The target is a DUF2511 domain-containing protein from Mycobacterium sp.

Target sequence: MPVARFLLIVTLSAAACSSAPPPVRAEHLSKESFGGAWPFTPAAGTLTCHMSKGGSITFTPDGSRTTYAVDETADEWSAKEGWHPMTEIALDDPGLPGLKVSERDVVKQGRRICEAAG

Starting minibinder sequence: NEELENEEFSSYDDLVDFLNEKGYLKDEKLKQMLKQFMRAKGFKKGEGNKVTFKEFKQFIKENAEELLNKHPELKDFVEKLQ

Modelled complex:
């Protein structure tokens, strides 16, 4: 049996030229695995940072074609982008009657997605 | 304070956190009441993300009656901003 003694010196660094982050970054989240307050009536979906739209944060529930504006920057883009108000899927806070669960923890996660793109 | 009036905020959360730090709002429930009111009113929507403290105070002055009708718990806060 001939032993192939090829020293394959294949150091490919060409991938670095195509590694520029996209203008949109996304992460799948679920209520079950989220380490903070979950503000949405759907239990899972995709959180997106829209780098080209002021860092707008949006949420698209699993199995939905509807994308919801999560932060106030996304509210400003909503008419142009066709995003729906988060109030349509905002979870009522049983400990604060008349108020919704705060989106703060999900917005922080969205900001992290935005910053990872740098 | 004139120096405070030019403070800029890039989000409602940054603004309510600043109010907490300065002693205007200490309860997380009050912060959430105010934030949800600002968002429902569309404060600064279509004018970019940046809000100055001066603009915020004017917004509260213009909307104080409606704010206190919805959230009477904010009475001391509204009076303190005057």
């Amino acid at each position: 049996m001939p032993v192939a003694r090829f020293l394959l010196i294949v150091t490919l660094s060409a991938a670095a030229c195509s590694s520029a982050p996209p203008p949109v970054r996304a992460e799948h989240l679920s209520k079950e695995s989220f380490g903070g307050a979950w503000p949405f009536t759907p239990a899972a979906g995709t959180l997106t940072c829209h780098m080209s739209k002021g860092g707008s944060i949006t949420f698209t529930p699993d199995g939905s074609r509807t994308t919801y504006a999560v932060d106030e920057t996304a509210d400003e883009w909503s008419a142009k982008e066709g995003w729906h108000p988060m109030t349509e899927i905002a979870l009522d806070d049983p400990g604060l009657p008349g108020l919704k669960v705060s989106e703060r923890d999900v917005v922080k996660q969205g900001r992290r997605i935005c910053e990872a793109a740098g | 304070n004139e120096e405070l009036e030019n403070e800029e905020f890039s989000s409602y959360d940054d603004l309510v956190d600043f109010l907490n730090e300065k002693g205007y709002l200490k309860d997380e429930k009050l912060k959430q009441m105010l934030k949800q009111f600002m968002r429902a009113k569309g404060f600064k929507k279509g004018e970019g993300n940046k809000v100055t403290f001066k603009e915020f105070k004017q917004f509260i002055k213009e909307n104080a009656e409606e704010l206190l009708n919805k959230h009477p718990e904010l009475k001391d806060f509204v009076e303190k901003l005057q």

Nothing here comes from an assay: every structure and every effect on binding is a model's prediction.

## Design 1: Lys31 and Arg39

With histidine in place of Lys31 and glutamine in place of Arg39, the binder's predicted affinity falls below that of the starting sequence, which remains the running best. From helix 2, Arg39 hydrogen bonds to the backbone of target Ala69, Val70 and Asp71 and forms salt bridges with Asp75 and Glu103. The shorter, neutral glutamine manages only a hydrogen bond to target Glu103, while His31 has no stable partner. Losing the arginine network is the likely cause, though the two changes are not separated.

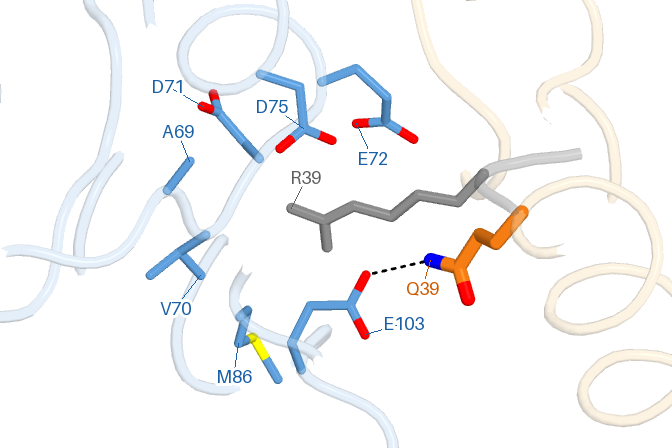
Glutamine (orange) in place of binder Arg39 (gray), with target residues in blue, including Asp71, Asp75 and Glu103. Here and below, any dashes link polar atoms that lie close in one sampled model; the text counts only contacts that most of the models share.

## Design 2: Gly48

Applied to this binder, asparagine in place of Gly48 is predicted to benefit binding, and the design becomes the running best. Gly48 only grazes target Glu76, and Asn48 makes no lasting contact, but its loop neighbors rearrange. Binder Lys44 takes over from Lys45 in packing against target Glu76, and Lys45 gains a salt bridge to target Glu72 and a hydrogen bond to Thr73. Replacing a flexible glycine may favor a loop shape that presents both lysines to this acidic helix.

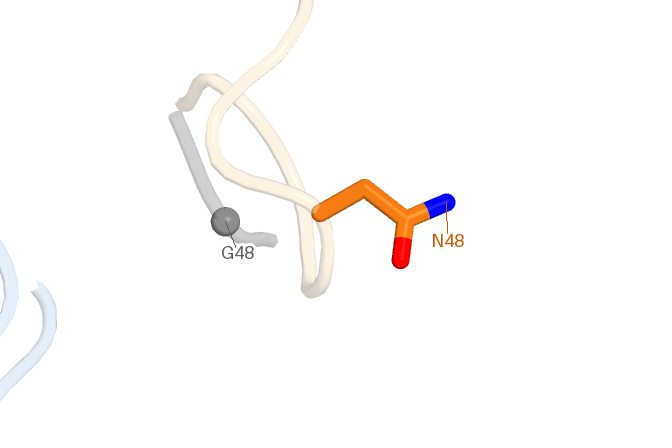
Asparagine in place of binder Gly48, with the old binder overlaid on the new pose and no target residue close enough to draw.

## Design 3: Met33

There is reason to expect that lysine in place of Met33 weakens binding relative to the running best. Either side chain on binder helix 2 rests against target Leu99, but binder Lys35 loses its hydrogen bond to target Ser102, and binder Gln36 stops packing against target Lys100. A charged residue probably suits the nonpolar leucine less well than methionine does.

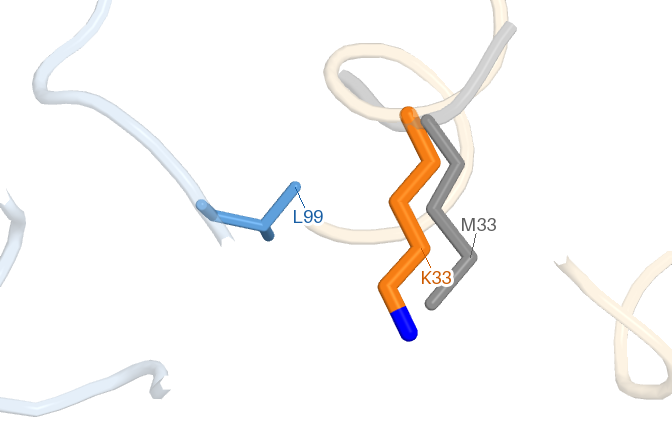
Lysine in place of binder Met33, beside target Leu99.

## Design 4: Ser10 and Leu34

Tyrosine in place of Ser10, with valine in place of Leu34, likely makes a tighter binder in the model, and both changes join Asn48 in the running best. Loop position 10 only brushes target Glu72 before and after, and position 34 on helix 2 has no stable target contact. Elsewhere, binder Gln36 gains packing against target Leu99, and binder Gly46 gains a backbone hydrogen bond to target Glu76. Against that, binder Gln32 leaves target Ser102, and binder Asp13 approaches the like charge of target Glu103. The benefit appears indirect and cannot be assigned to either change.

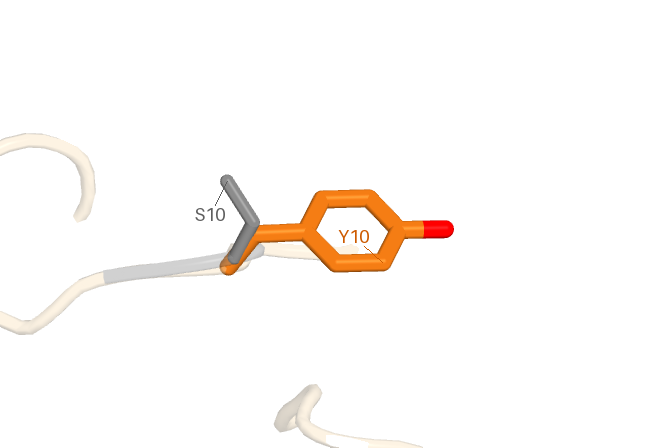
Tyrosine in place of binder Ser10, with no target residue near enough to show.

## Design 5: Glu7 and Lys29

With alanine in place of Glu7 and arginine in place of Lys29, the binder's computed affinity is roughly maintained, and the running best stands. Loop position 7 has no lasting target contact in either form. On helix 2, Arg29 lies against target Leu96 as lysine does and adds a hydrogen bond to the backbone of target Pro97, with no evident gain.

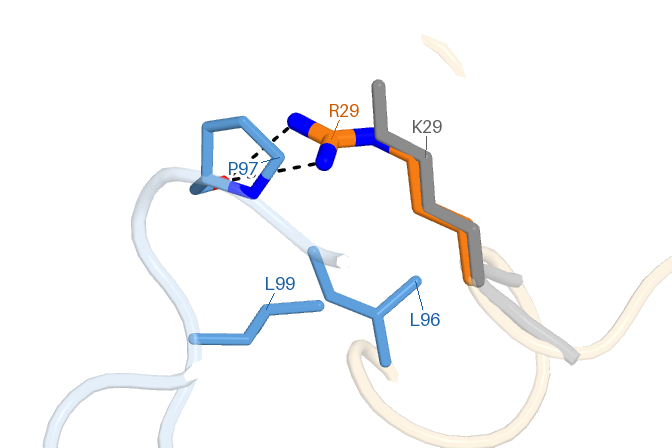
Arginine in place of binder Lys29, with target Leu96, Pro97 and Leu99.

## Design 6: Tyr12

Applied to the running best, arginine in place of Tyr12 is predicted to be detrimental to binding. This helix 1 position keeps its backbone hydrogen bond and packing with target Glu72 and adds salt bridges to Glu72 and Asp75. However, binder Arg39 loses its hold on target Asp71, and binder Lys45 loses its salt bridge to target Glu72. The new arginine may compete for an acidic patch that is already well served.

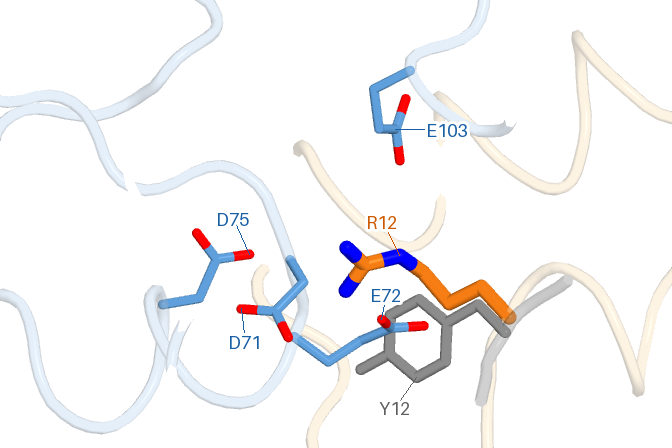
Arginine in place of binder Tyr12, with target Asp71, Glu72, Asp75 and Glu103.

## Design 7: Ser11

Valine in place of Ser11 is expected to make binding much weaker than in the running best. The serine, in the loop just before binder helix 1, skims target Glu72; valine skims both Glu72 and Arg111. Binder Gly46 also loses its bond to target Glu76. These small differences do not readily explain so large a drop. Serine often caps the start of a helix, a role valine's side chain cannot fill.

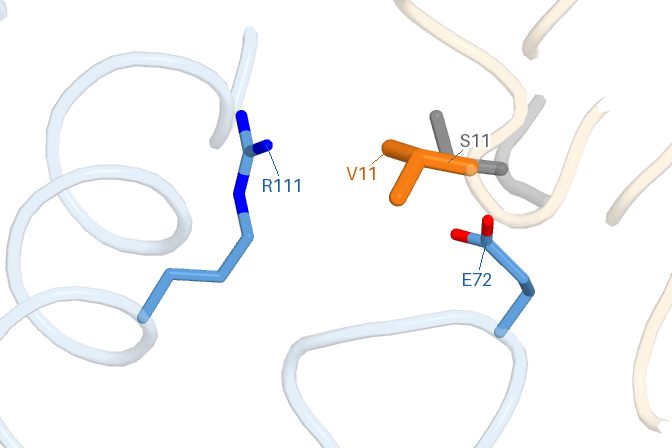
Valine in place of binder Ser11, with target Glu72 and Arg111.

## Design 8: Phe43 and Gly46

Alanine in place of Phe43, with serine in place of Gly46, is predicted to make a far looser binder than the running best. The binder loop gives up Phe43's slight touch, Gly46's backbone hydrogen bond and Lys44's packing, all at target Glu76. Binder Arg39 also loses its bond to the backbone of target Asp71. The loop's shape may depend on phenylalanine's bulk, glycine's backbone freedom, or both.

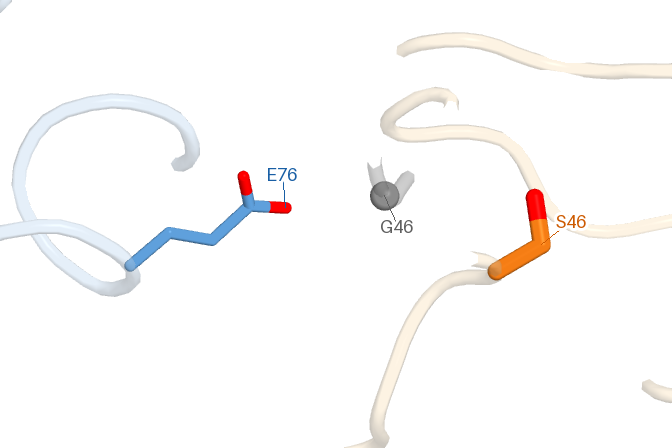
Serine in place of binder Gly46, with target Glu76.

## Design 9: Lys45 and Asn49

With arginine in place of Lys45 and glutamine in place of Asn49, modelled affinity decreases from the running best. In the binder loop, Arg45 still contacts target Glu72 and Thr73, but trades the Glu72 salt bridge and a backbone hydrogen bond to Glu76 for a Glu76 salt bridge. Position 49 stays marginal. Binder Arg39 lets go of target Asp71, and binder Lys44 of target Glu76, so the larger side chains may unsettle their neighbors.

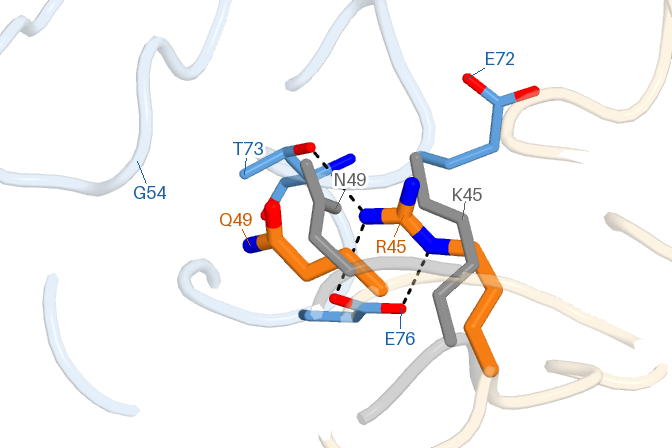
Arginine and glutamine in place of binder Lys45 and Asn49, with target Gly54, Glu72, Thr73 and Glu76.

## Design 10: Ser11 and Val16

Applied to the running best, arginine in place of Ser11 and serine in place of Val16 are predicted to be highly detrimental to binding. Binder Arg11 presses against target Arg111, bringing two positive charges together. On helix 1, Ser16 lacks valine's faint contact with target Arg104, and binder Lys45 no longer packs against target Glu72. Repulsion may contribute, but uncharged valine at position 11 also fares badly, suggesting that losing the serine itself matters. The share due to Ser16 is unknown.

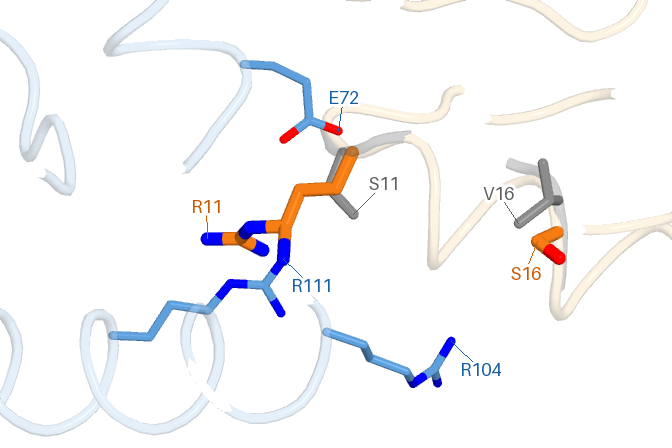
Arginine and serine in place of binder Ser11 and Val16, with target Glu72, Arg104 and Arg111.

## Design 11: Lys29

There is reason to expect that arginine in place of Lys29, now alone, leaves binding about as strong, so the running best keeps lysine. Arg29 again preserves the packing against target Leu96 and bonds to the backbone of target Pro97. An extra hydrogen bond may be worth little where water can supply the same thing.

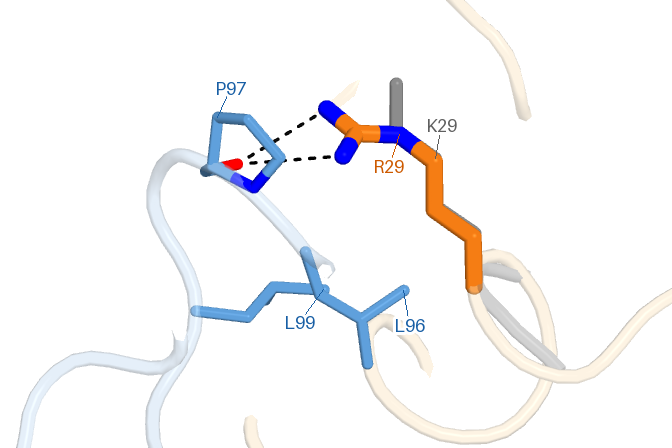
Arginine in place of binder Lys29, alongside target Leu96, Pro97 and Leu99.

## Design 12: Thr52

Glutamine in place of Thr52 likely makes the modelled binder neither appreciably tighter nor looser, and it is not carried forward. Neither residue at this loop position engages the target consistently. Binder Gly46 loses its bond to target Glu76 at no clear cost, suggesting that this loss alone does not explain designs 7 and 8.

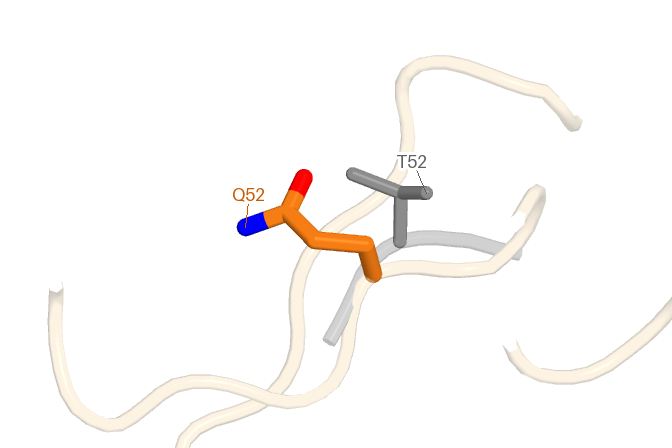
Glutamine in place of binder Thr52, with no target residue within drawing range.

## Design 13: Val16 and Lys31

With methionine in place of Val16 and tyrosine in place of Lys31, predicted affinity drops far below the running best. Binder Tyr31 replaces a like-charge encounter with target Arg104 by a hydrogen bond, which looks favorable. Yet Met16 loses valine's light touch on that arginine, and binder Lys44 and Lys45 lose their packing against target Glu76 and Glu72, respectively. Methionine might disturb how helix 1 sits, but neither change is tested alone.

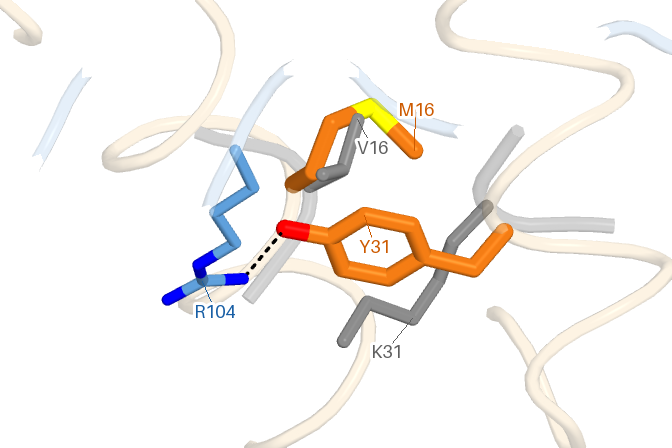
Tyrosine and methionine in place of binder Lys31 and Val16, with target Arg104.

## Design 14: Arg39

Applied to the running best, glutamate in place of Arg39 is predicted to harm binding severely. The model cannot place the binder reliably, so no new contacts can be described. Glutamate cannot donate arginine's hydrogen bonds to the target backbone, and it would probably be repelled by target Asp75 and Glu103.

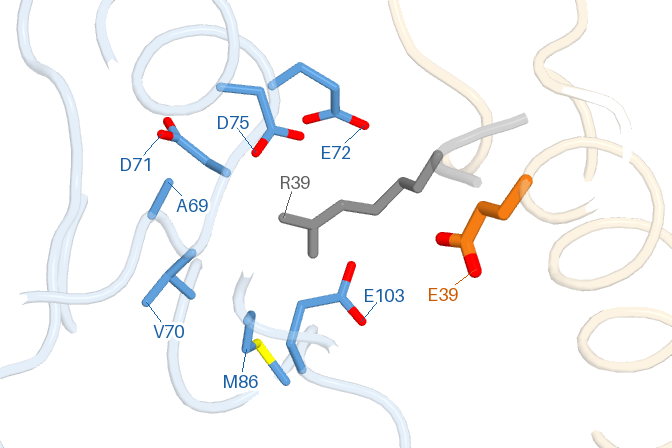
Glutamate in place of binder Arg39, with target residues including Ala69, Val70, Asp71, Asp75 and Glu103.

## Design 15: Arg39 again

Asparagine in place of Arg39 is expected to make binding far weaker than in the running best. Once more, no trustworthy arrangement of the complex emerges. Because asparagine is neutral, repulsion cannot be the whole explanation. Taken with the glutamine and glutamate designs, this suggests that the site needs arginine's combination of reach, positive charge and hydrogen bond donors.

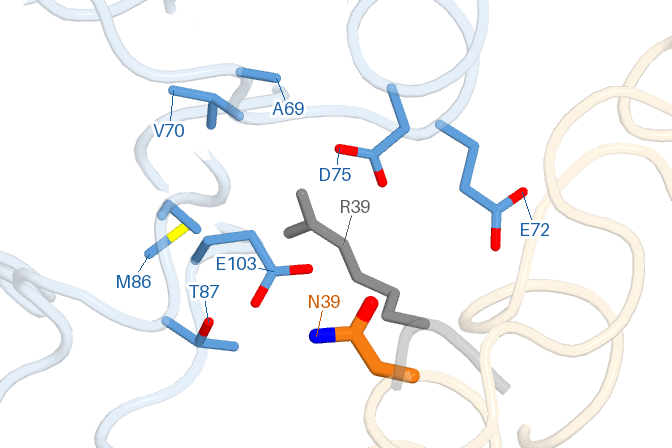
Asparagine in place of binder Arg39, with target residues including Ala69, Val70, Asp75 and Glu103.

## Design 16: Glu28 and Lys45

Lysine in place of Glu28, with arginine in place of Lys45, is computed to give a much looser binder than the running best. Position 28 on helix 2 has no stable target partner either way. Arg45 again moves the salt bridge from target Glu72 to Glu76, and this time the packing against Glu72 goes too. Binder Gln32 gains contacts with target Leu99, Lys100 and Ser102, but binder Gln36 leaves Leu99 and binder Lys44 leaves Glu76. Both Arg45 designs fare worse, which casts suspicion on it without isolating it.

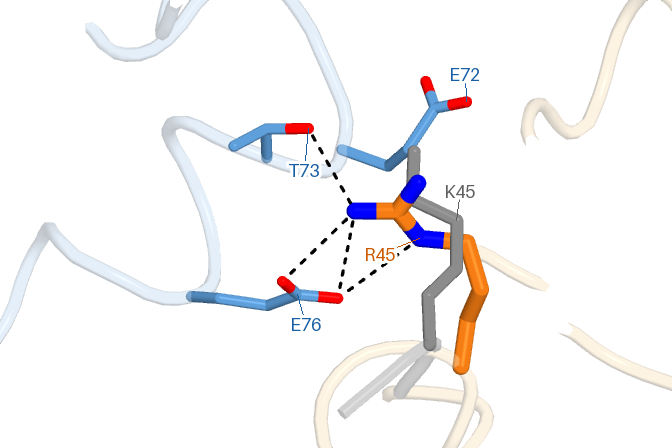
Arginine in place of binder Lys45, with target Glu72, Thr73 and Glu76.

## Design 17: Gln36

With phenylalanine in place of Gln36, expected affinity is about maintained, and the running best is unchanged. The ring on binder helix 2 still lies against target Leu99 and Lys100 but cannot hydrogen bond to the Lys100 backbone. Binder Gly46 also loses its bond to target Glu76. New contacts may compensate: binder Gln32 bonds to target Ser102, and binder Arg39 packs against target Glu72.

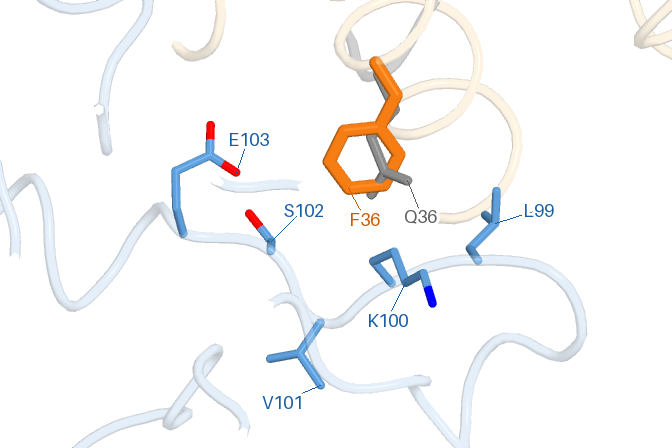
Phenylalanine in place of binder Gln36, with target Leu99 through Glu103.

## Design 18: Gln32

Applied to the running best, tyrosine in place of Gln32 is predicted to be detrimental to binding. The glutamine on binder helix 2 rests against target Leu96, whereas tyrosine lies against Lys100 and Ser102. One turn along, binder Gln36 loses its packing with target Leu99 and its bond to the Lys100 backbone. The bulky ring may displace its neighbor from this target loop.

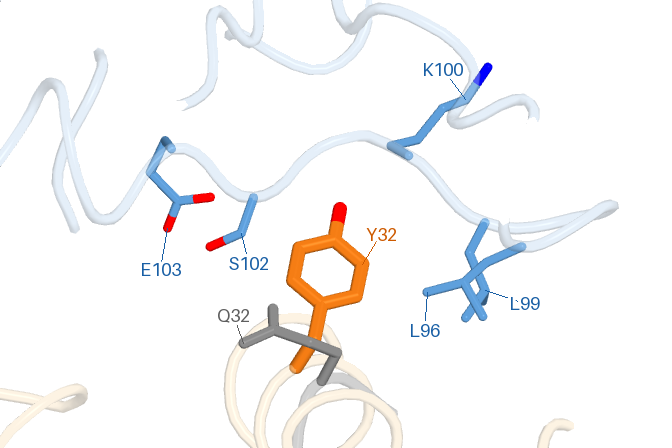
Tyrosine in place of binder Gln32, with target Leu96, Leu99, Lys100, Ser102 and Glu103.

## The overall best

Design 4 is the best overall, carrying tyrosine in place of Ser10, valine in place of Leu34 and asparagine in place of Gly48. It is predicted to bind far better than the starting binder, with a confidently modelled interface, although none of these residues makes a firm target contact.

Final sequence: NEELENEEFYSYDDLVDFLNEKGYLKDEKLKQMVKQFMRAKGFKKGENNKVTFKEFKQFIKENAEELLNKHPELKDFVEKLQ

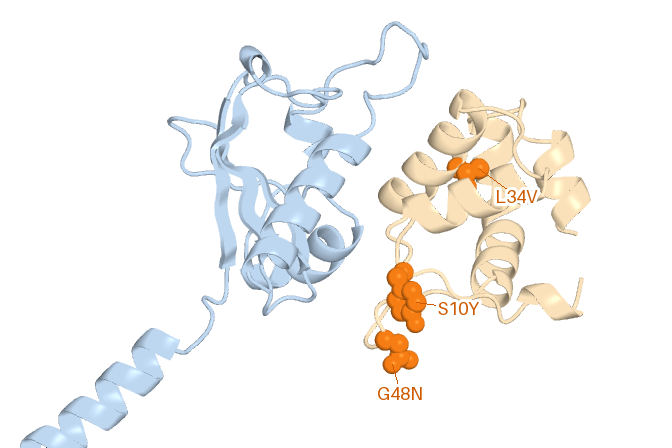
The whole final complex, with the target pale blue, the binder pale orange and the side chains of binder Tyr10, Val34 and Asn48 as orange spheres.

## What this target wants from a binder

The predictions favor well-placed positive charge against the target's acidic surface. Above all, they favor arginine at binder position 39, reaching the backbone of target Ala69 to Asp71 and pairing with Asp75 and Glu103. Binder Lys44 and Lys45 cover target Glu72, Thr73 and Glu76 from a loop that does best with Phe43, Gly46 and Asn48. On helix 1, binder Tyr12 lies against target Glu72, while binder Asp13 and Asp17, never varied, pair with target Arg104.

Target Leu96 and Leu99 appear to want nonpolar surface from binder helix 2. Methionine is preferred to lysine at position 33, while position 29 accepts lysine or arginine and position 36 accepts glutamine or phenylalanine.

The predictions argue against replacing binder Arg39 or Ser11, adding arginine at position 12, or putting tyrosine at position 32. Replacing binder Val16, Lys31 or Lys45 also looks risky, though that evidence comes only from paired changes. Throughout, they favor supporting the existing contacts over adding a new one at a neighbor's expense.